Side-chain replacements in a minibinder against ApaG

The surface of the bacterial protein ApaG covered by this 65-residue, three-helix minibinder consisted mostly of beta strands, bordered by loops and a little helix, and mixed nonpolar side chains with polar and charged ones.

Target sequence: MTKNTPASASKSTSKRQAASHPYEAITRGIRIRVEPQYLDDQSSPEDSHFVWSYAVEISNDGQETVQLKSRMWRITDAVGHTEEVRGPGVIGQTPTIQPGESFNYTSGCPLKTPQGIMVGSYQMTDESGKLFDVAIPAFSLDSPYTRRSMN

Starting binder: SEEELYKFLIFLLLLLSSVIRNKNSSDEEEQEKQKKKFRKMAEEIKKKRGELTKEELRKIIKQFI

The predicted pose of the binder on its target:
Amino acid sequence: MTKNTPASASKSTSKRQAASHPYEAITRGIRIRVEPQYLDDQSSPEDSHFVWSYAVEISNDGQETVQLKSRMWRITDAVGHTEEVRGPGVIGQTPTIQPGESFNYTSGCPLKTPQGIMVGSYQMTDESGKLFDVAIPAFSLDSPYTRRSMN
Amino acid sequence: SEEELYKFLIFLLLLLSSVIRNKNSSDEEEQEKQKKKFRKMAEEIKKKRGELTKEELRKIIKQFI
Repeated sequence: MTKNTPASASKSTSKRQAASHPYEAITRGIRIRVEPQYLDDQSSPEDSHFVWSYAVEISNDGQETVQLKSRMWRITDAVGHTEEVRGPGVIGQTPTIQPGESFNYTSGCPLKTPQGIMVGSYQMTDESGKLFDVAIPAFSLDSPYTRRSMN
Repeated sequence: SEEELYKFLIFLLLLLSSVIRNKNSSDEEEQEKQKKKFRKMAEEIKKKRGELTKEELRKIIKQFI
């Protein structure tokens, strides 16, 4: 009968699922996970050029087949400049993802600042062909050059 | 700068040409065709070094972010 009550306590983090992931969102059983990585070899801080890769996993934990049709990103740098990117598919593909399947891809993002944020959505169709949006979780683009990096 | 966008675009196209897409399919021929397409695009962009404006580079880059 203490603060460490099992998973029924929503204010506690002690009852996490078997796989915990810092950047994850779930929409209608479609799970999006993102792993950004700063690319030191591709960056030039002295020229205000900072590069990340981001790996995306799209998992269909639902019961209907879906197809990814388009994406939208909002990309915000450290001085508050925001850019919107929209386009068909991802990396030139419009994958169909059956229940229990995953689709993975990796892309990159450049910024003029050593820190920023990306957030977005995918537009998908369900089995009836109806469009719906799937949230892409907001994730931080961090680098050692922010001068406020966590130890 | 134009040079930084150029370098990033080349990097991005080469990244896309090297990424192994983890799907239930083992369609190696189609994946290799796509990888070759990205490598070809990178070579074409290299031939145009200095000829593409910042705006043109950004437009191409946005197709792949």

All structures and outcomes here were computed, and none was checked by experiment.

In the starting model, binder helix 1 laid Phe8 against the target's Val51, Gly108, Cys109 and Pro110, with the binder's Phe11, Leu12, Leu15 and Leu16 extending the nonpolar face. Binder residues 62 to 65 made backbone hydrogen bonds to the target's Arg71 and Ser107. Each design was compared with the parent sequence, meaning the best one up to that point.

The first design, K23H with Q34T and K62I, ranked level with the parent sequence and was not kept. The binder's Lys23 and Lys62 had formed salt bridges with the target's Glu101 and Glu83. His23 only rested against Glu101 and Ser102, while Ile62 kept the backbone bond to Arg71 and the contact with Val85. Position 34 stayed marginal. Neither salt bridge appeared essential.

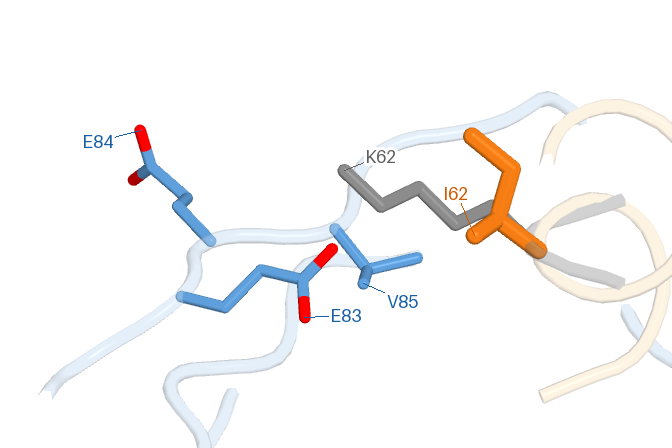
K62I beside target Glu83, Glu84 and Val85, with the old side chain in gray, the new one in orange and target residues in blue. Each close-up shows one of several predicted models, with close polar atoms joined by dashes; the text counts only contacts that most of the models share.

N24G, K62A and I65Q together scored below the parent sequence. Gly24 let go of the target's Glu101, and Ala62 lost the Glu83 salt bridge. Gln65 exchanged the backbone bond to Arg71 for hydrogen bonds to the target's Trp73 and Gly108. Since the salt bridge had seemed dispensable, positions 24 and 65 were the likelier causes.

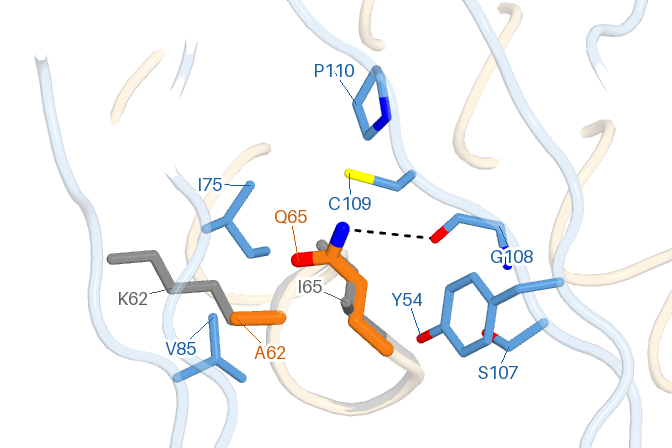
I65Q and K62A near target Ile75, Val85 and Gly108.

E4Y with F8M underperformed in silico. Tyr4 stayed on the target's His49 and removed a negative charge near Asp47. Met8 still reached Val51 and Pro110 but no longer Gly108 or Cys109, suggesting that a flexible chain covered this patch less well than a flat ring.

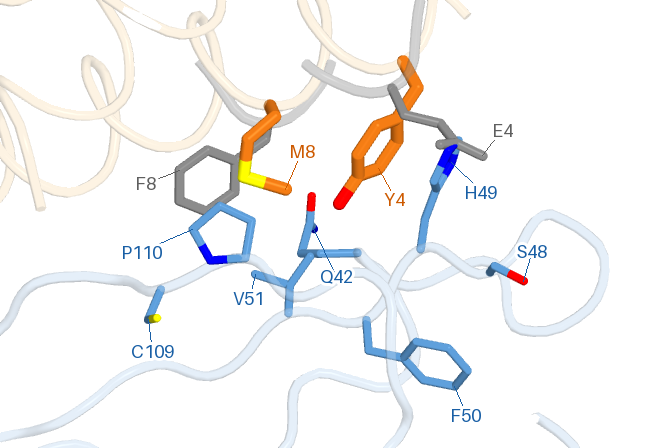
F8M and E4Y near target His49, Val51, Cys109 and Pro110.

The combination of F8I, Q63D and I65R ranked far lower. Binder Phe8 had covered the patch around the target's Pro110, and Gln63 and Ile65 had bonded to Arg71. The variant could not be placed reliably on the target, so there were no new contacts to interpret.

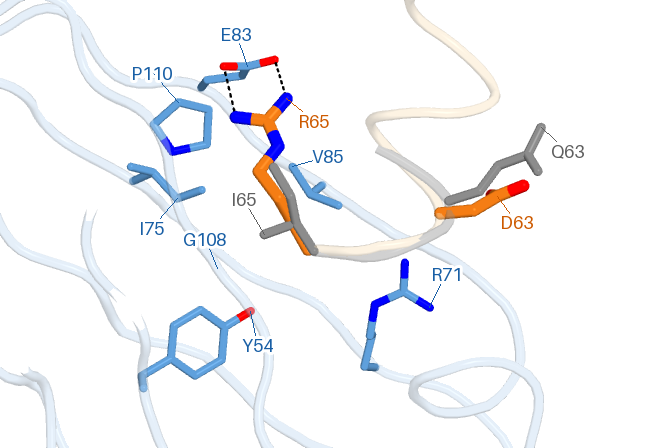
I65R and Q63D with target Arg71, Ile75 and Glu83.

V19K with Q34L outperformed the parent sequence in silico, and both were carried forward. The binder's Val19 and Gln34 had only grazed the target's Thr106 and Gln93, whereas Lys19 and Leu34 settled against them. Lys19 also touched the target's Ser8. Lysine's longer reach and leucine's nonpolar bulk plausibly filled out the edge of the interface, though their contributions were not separated.

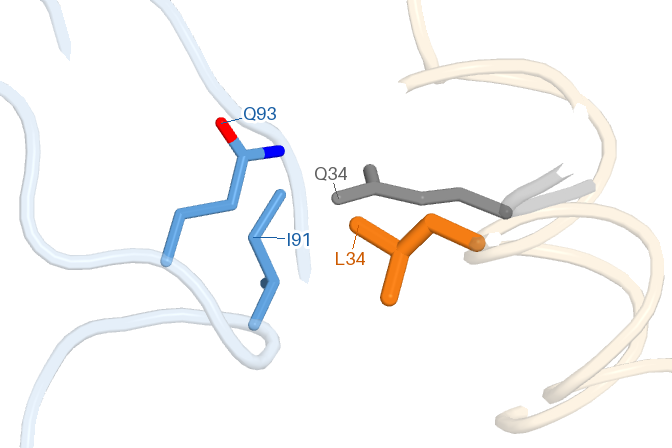
Q34L beside target Ile91 and Gln93.

E4K, L16M and I65R were jointly predicted to impair binding. Lys4 remained against the target's Asp47 and His49, now without charge repulsion, and Met16 kept Ile91 but lost Ser107. Arg65 added a salt bridge to Glu83 and contacts with Val85 and Pro110. The binder also shifted on the target, so the attractive charge pairings may have come at the expense of overall fit.

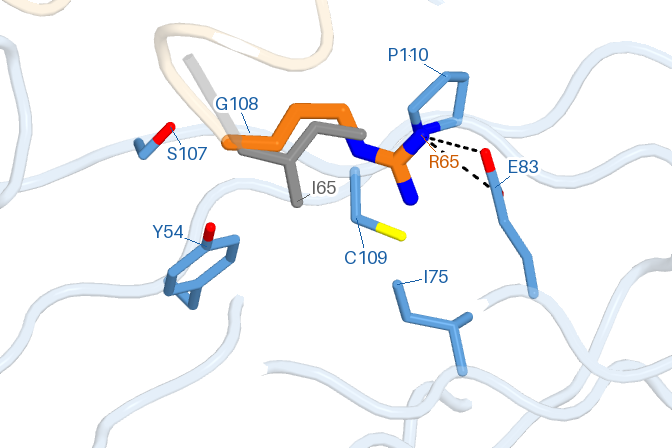
I65R near target Ile75, Glu83 and Pro110.

R58I with K62G scored far below the parent sequence. Ile58 removed a positive charge near the target's Lys112 but found no lasting contact. Gly62 retained the backbone bond to Arg71 while losing the contact with Val85. Isoleucine and alanine had both preserved that contact, so its loss, or glycine's tendency to loosen a helix, could have contributed.

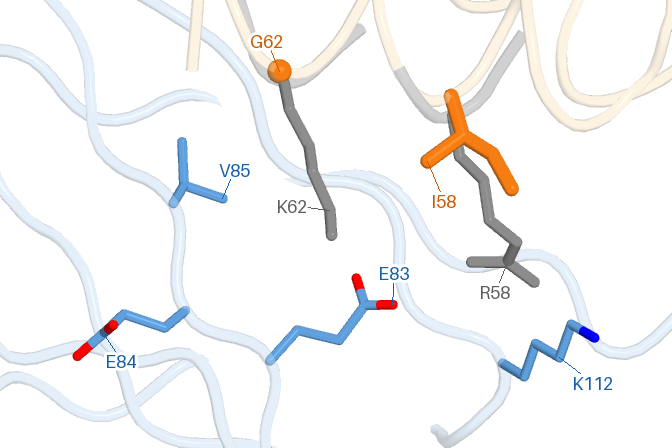
K62G and R58I near target Glu83, Val85 and Lys112.

L15K with F38M was predicted to be harmless, but brought no gain and was not kept. Binder position 15 lost its hold on the target's Ser107, and Met38 brushed Ile91 as lightly as phenylalanine had. New contacts from the binder's Ile20 and Arg21 to the target's Phe103 and Asn104 may have compensated.

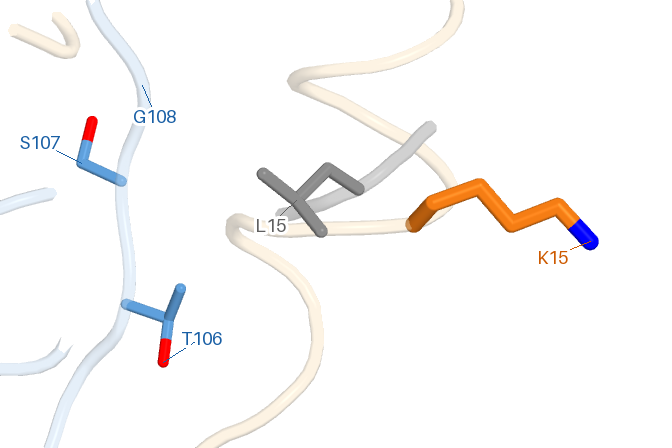
L15K beside target Thr106, Ser107 and Gly108.

A design carrying E4Y, Q63E and F64Y ranked higher and became the parent sequence. Tyr4 lay against the target's His49 without placing an acid next to Asp47, while Glu63 and Tyr64 kept the backbone bonds to Arg71 and Ser107. Relief of repulsion was a reasonable explanation, and would point to F8M as the earlier liability, but E4Y was never tested alone.

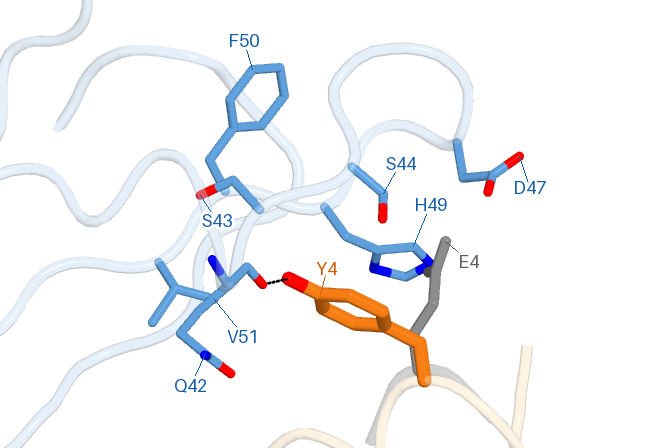
E4Y near target Asp47 and His49.

K19L with K23I was predicted to be very harmful. Leu19 still touched the target's Thr106, and Ile23 kept Ser102 and added Asn104, so the contacts did not explain the drop. One possibility was that these partly exposed positions tolerated the two extra nonpolar side chains poorly.

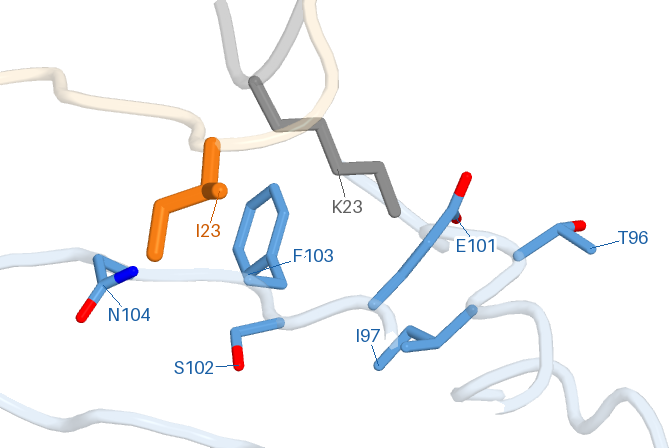
K23I near target Glu101, Ser102 and Asn104.

On its own, I65N underperformed in silico. Asn65 preserved the backbone bond to the target's Arg71 and added a hydrogen bond to the Gly108 backbone, much as Gln65 had. A polar amide must shed water to make such a bond, and here that cost may have exceeded the return.

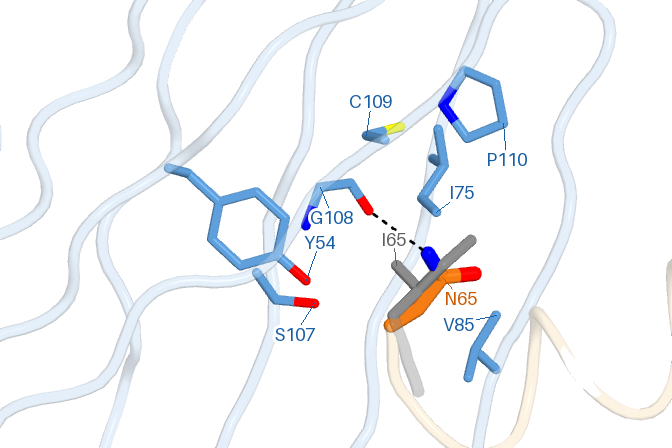
I65N among target Tyr54, Ile75, Val85 and Gly108.

The single replacement L16A ranked lower. Binder Leu16 had touched the target's Ile91 and Ser107, whereas alanine reached only Ile91. Its lone methyl group probably left the space underfilled, despite new contacts elsewhere.

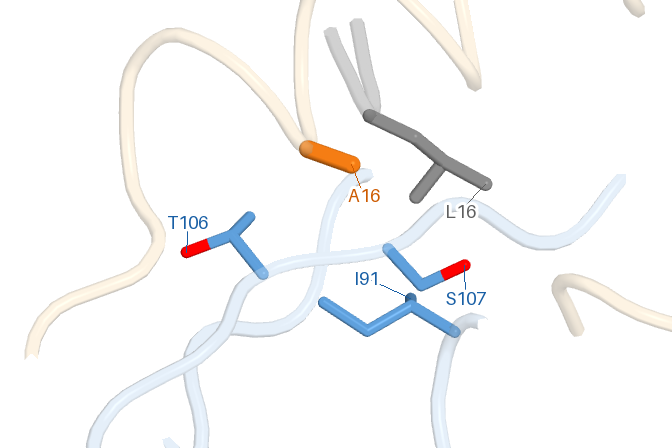
L16A beside target Ile91, Thr106 and Ser107.

The single replacement L16I scored above the parent sequence and was carried forward. Ile16 touched the target's Ile91 but not Ser107, and the binder's Phe38 closed onto Ile91. Both changes had also occurred with alanine, so they did not account for the difference. Isoleucine's bulk, branched close to the backbone, may simply have fitted better.

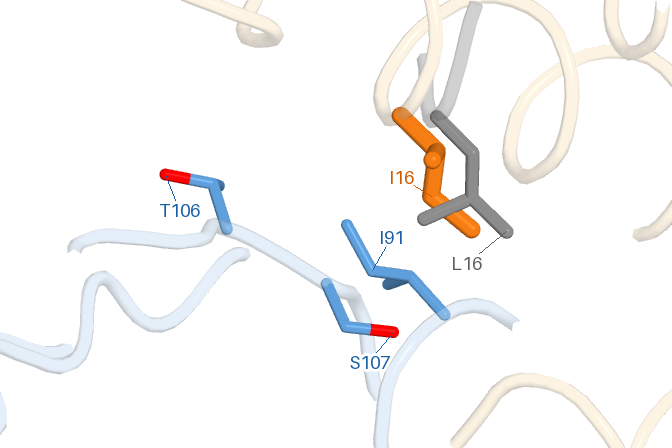
L16I beside target Ile91, Thr106 and Ser107.

K7M, F8D and E63Q were together predicted to impair binding severely, and no dependable bound arrangement emerged. Binder Lys7 had scarcely reached the target's Ser44, and E63Q restored a starting residue. Suspicion therefore fell on F8D, which put a small charged group where a ring had covered the target's Val51, Cys109 and Pro110.

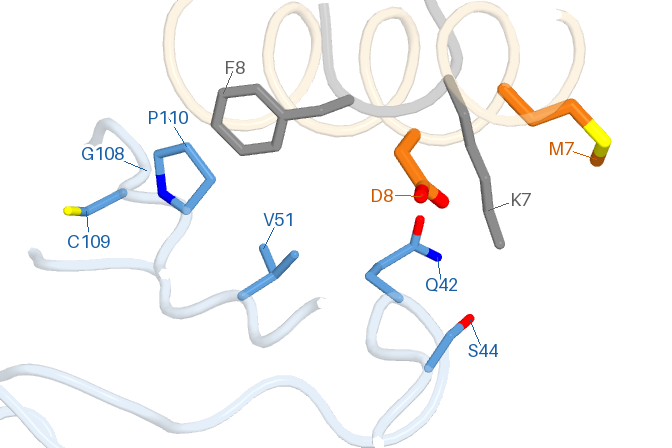
F8D and K7M, laid onto the parent sequence's pose, near target Ser44, Val51 and Pro110.

F38L left the ranking essentially unchanged and was not adopted. Leu38 lost steady contact with the target's Ile91, while the binder's Ile16 regained Ser107. The ring's contact thus seemed minor, or easily offset.

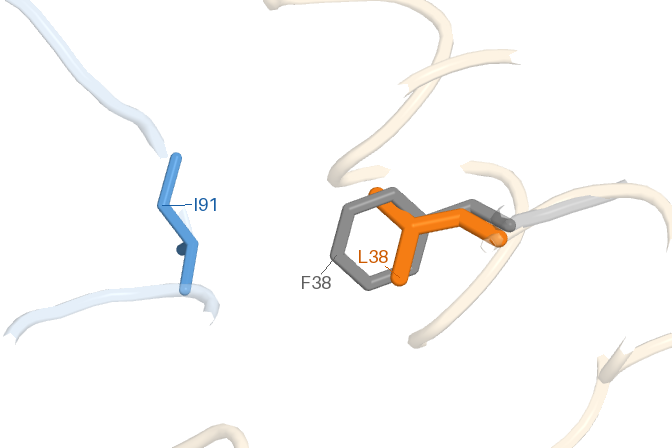
F38L beside target Ile91.

L12Y, K62H and E63L ranked far below the parent sequence. Tyr12 hydrogen-bonded to the target's Ser107 and stayed on Gly108, but the binder's Phe8 lost Cys109 and its Leu15 lost Ser107. His62 gave up the Glu83 salt bridge, and Leu63 kept its backbone bond to Arg71. The larger tyrosine may have pushed its neighbours off the target, although the other replacements could have shared the blame.

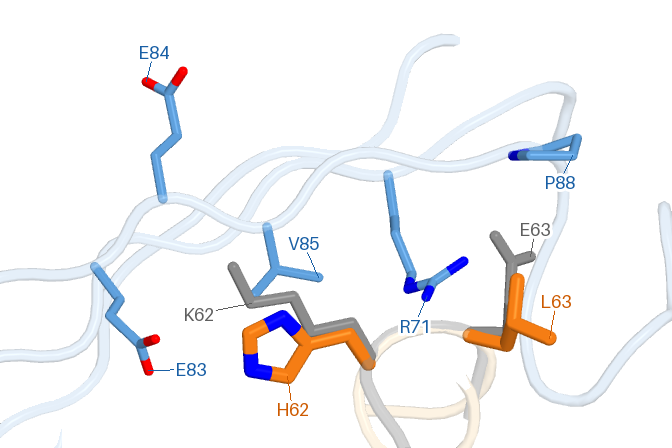
K62H and E63L near target Arg71, Glu83 and Val85.

The best design overall carried E4Y, L16I, V19K, Q34L, Q63E and F64Y. It ranked far higher than the starting binder, and its interface was predicted with confidence.

Final binder: SEEYLYKFLIFLLLLISSKIRNKNSSDEEEQEKLKKKFRKMAEEIKKKRGELTKEELRKIIKEYI

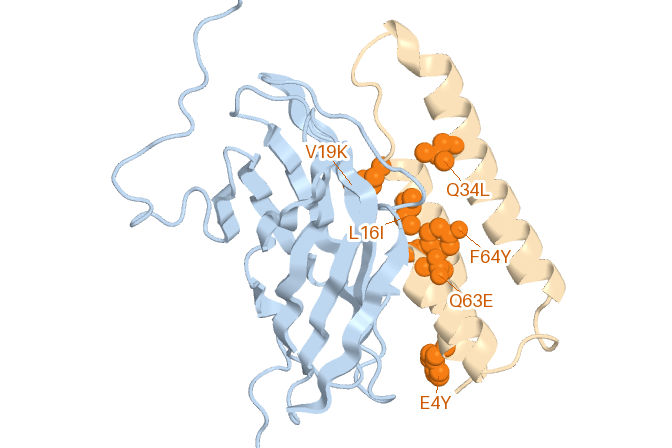
The final complex, with the target in pale blue, the binder in pale orange and side chains that differ from the start as orange spheres.

The predictions favored a nonpolar face on binder helix 1. Phe8 covered the target's Val51, Cys109 and Pro110, and every design that replaced it ranked lower, though always alongside other changes. Phe11, never varied, lay on the target's Leu39 and Gln42, and leucines at 12 and 15 covered the strand from Thr106 to Gly108. At position 16, facing the target's Ile91, isoleucine was preferred to leucine, and leucine to alanine. Around this core, the favored combination set Tyr4 on the target's His49, Lys19 on Thr106 and Leu34 on Gln93.

At the binder's C-terminus, the models favored backbone bonds to the target's Arg71 and Ser107, a side chain at 62 that reached Val85, and isoleucine over polar residues at 65. They argued against shrinking position 16 and, less directly, against charge at 8, tyrosine at 12, glycine at 62 and making both 19 and 23 nonpolar. An added hydrogen bond or salt bridge was a poor guide to predicted binding when it replaced a well-fitted nonpolar side chain.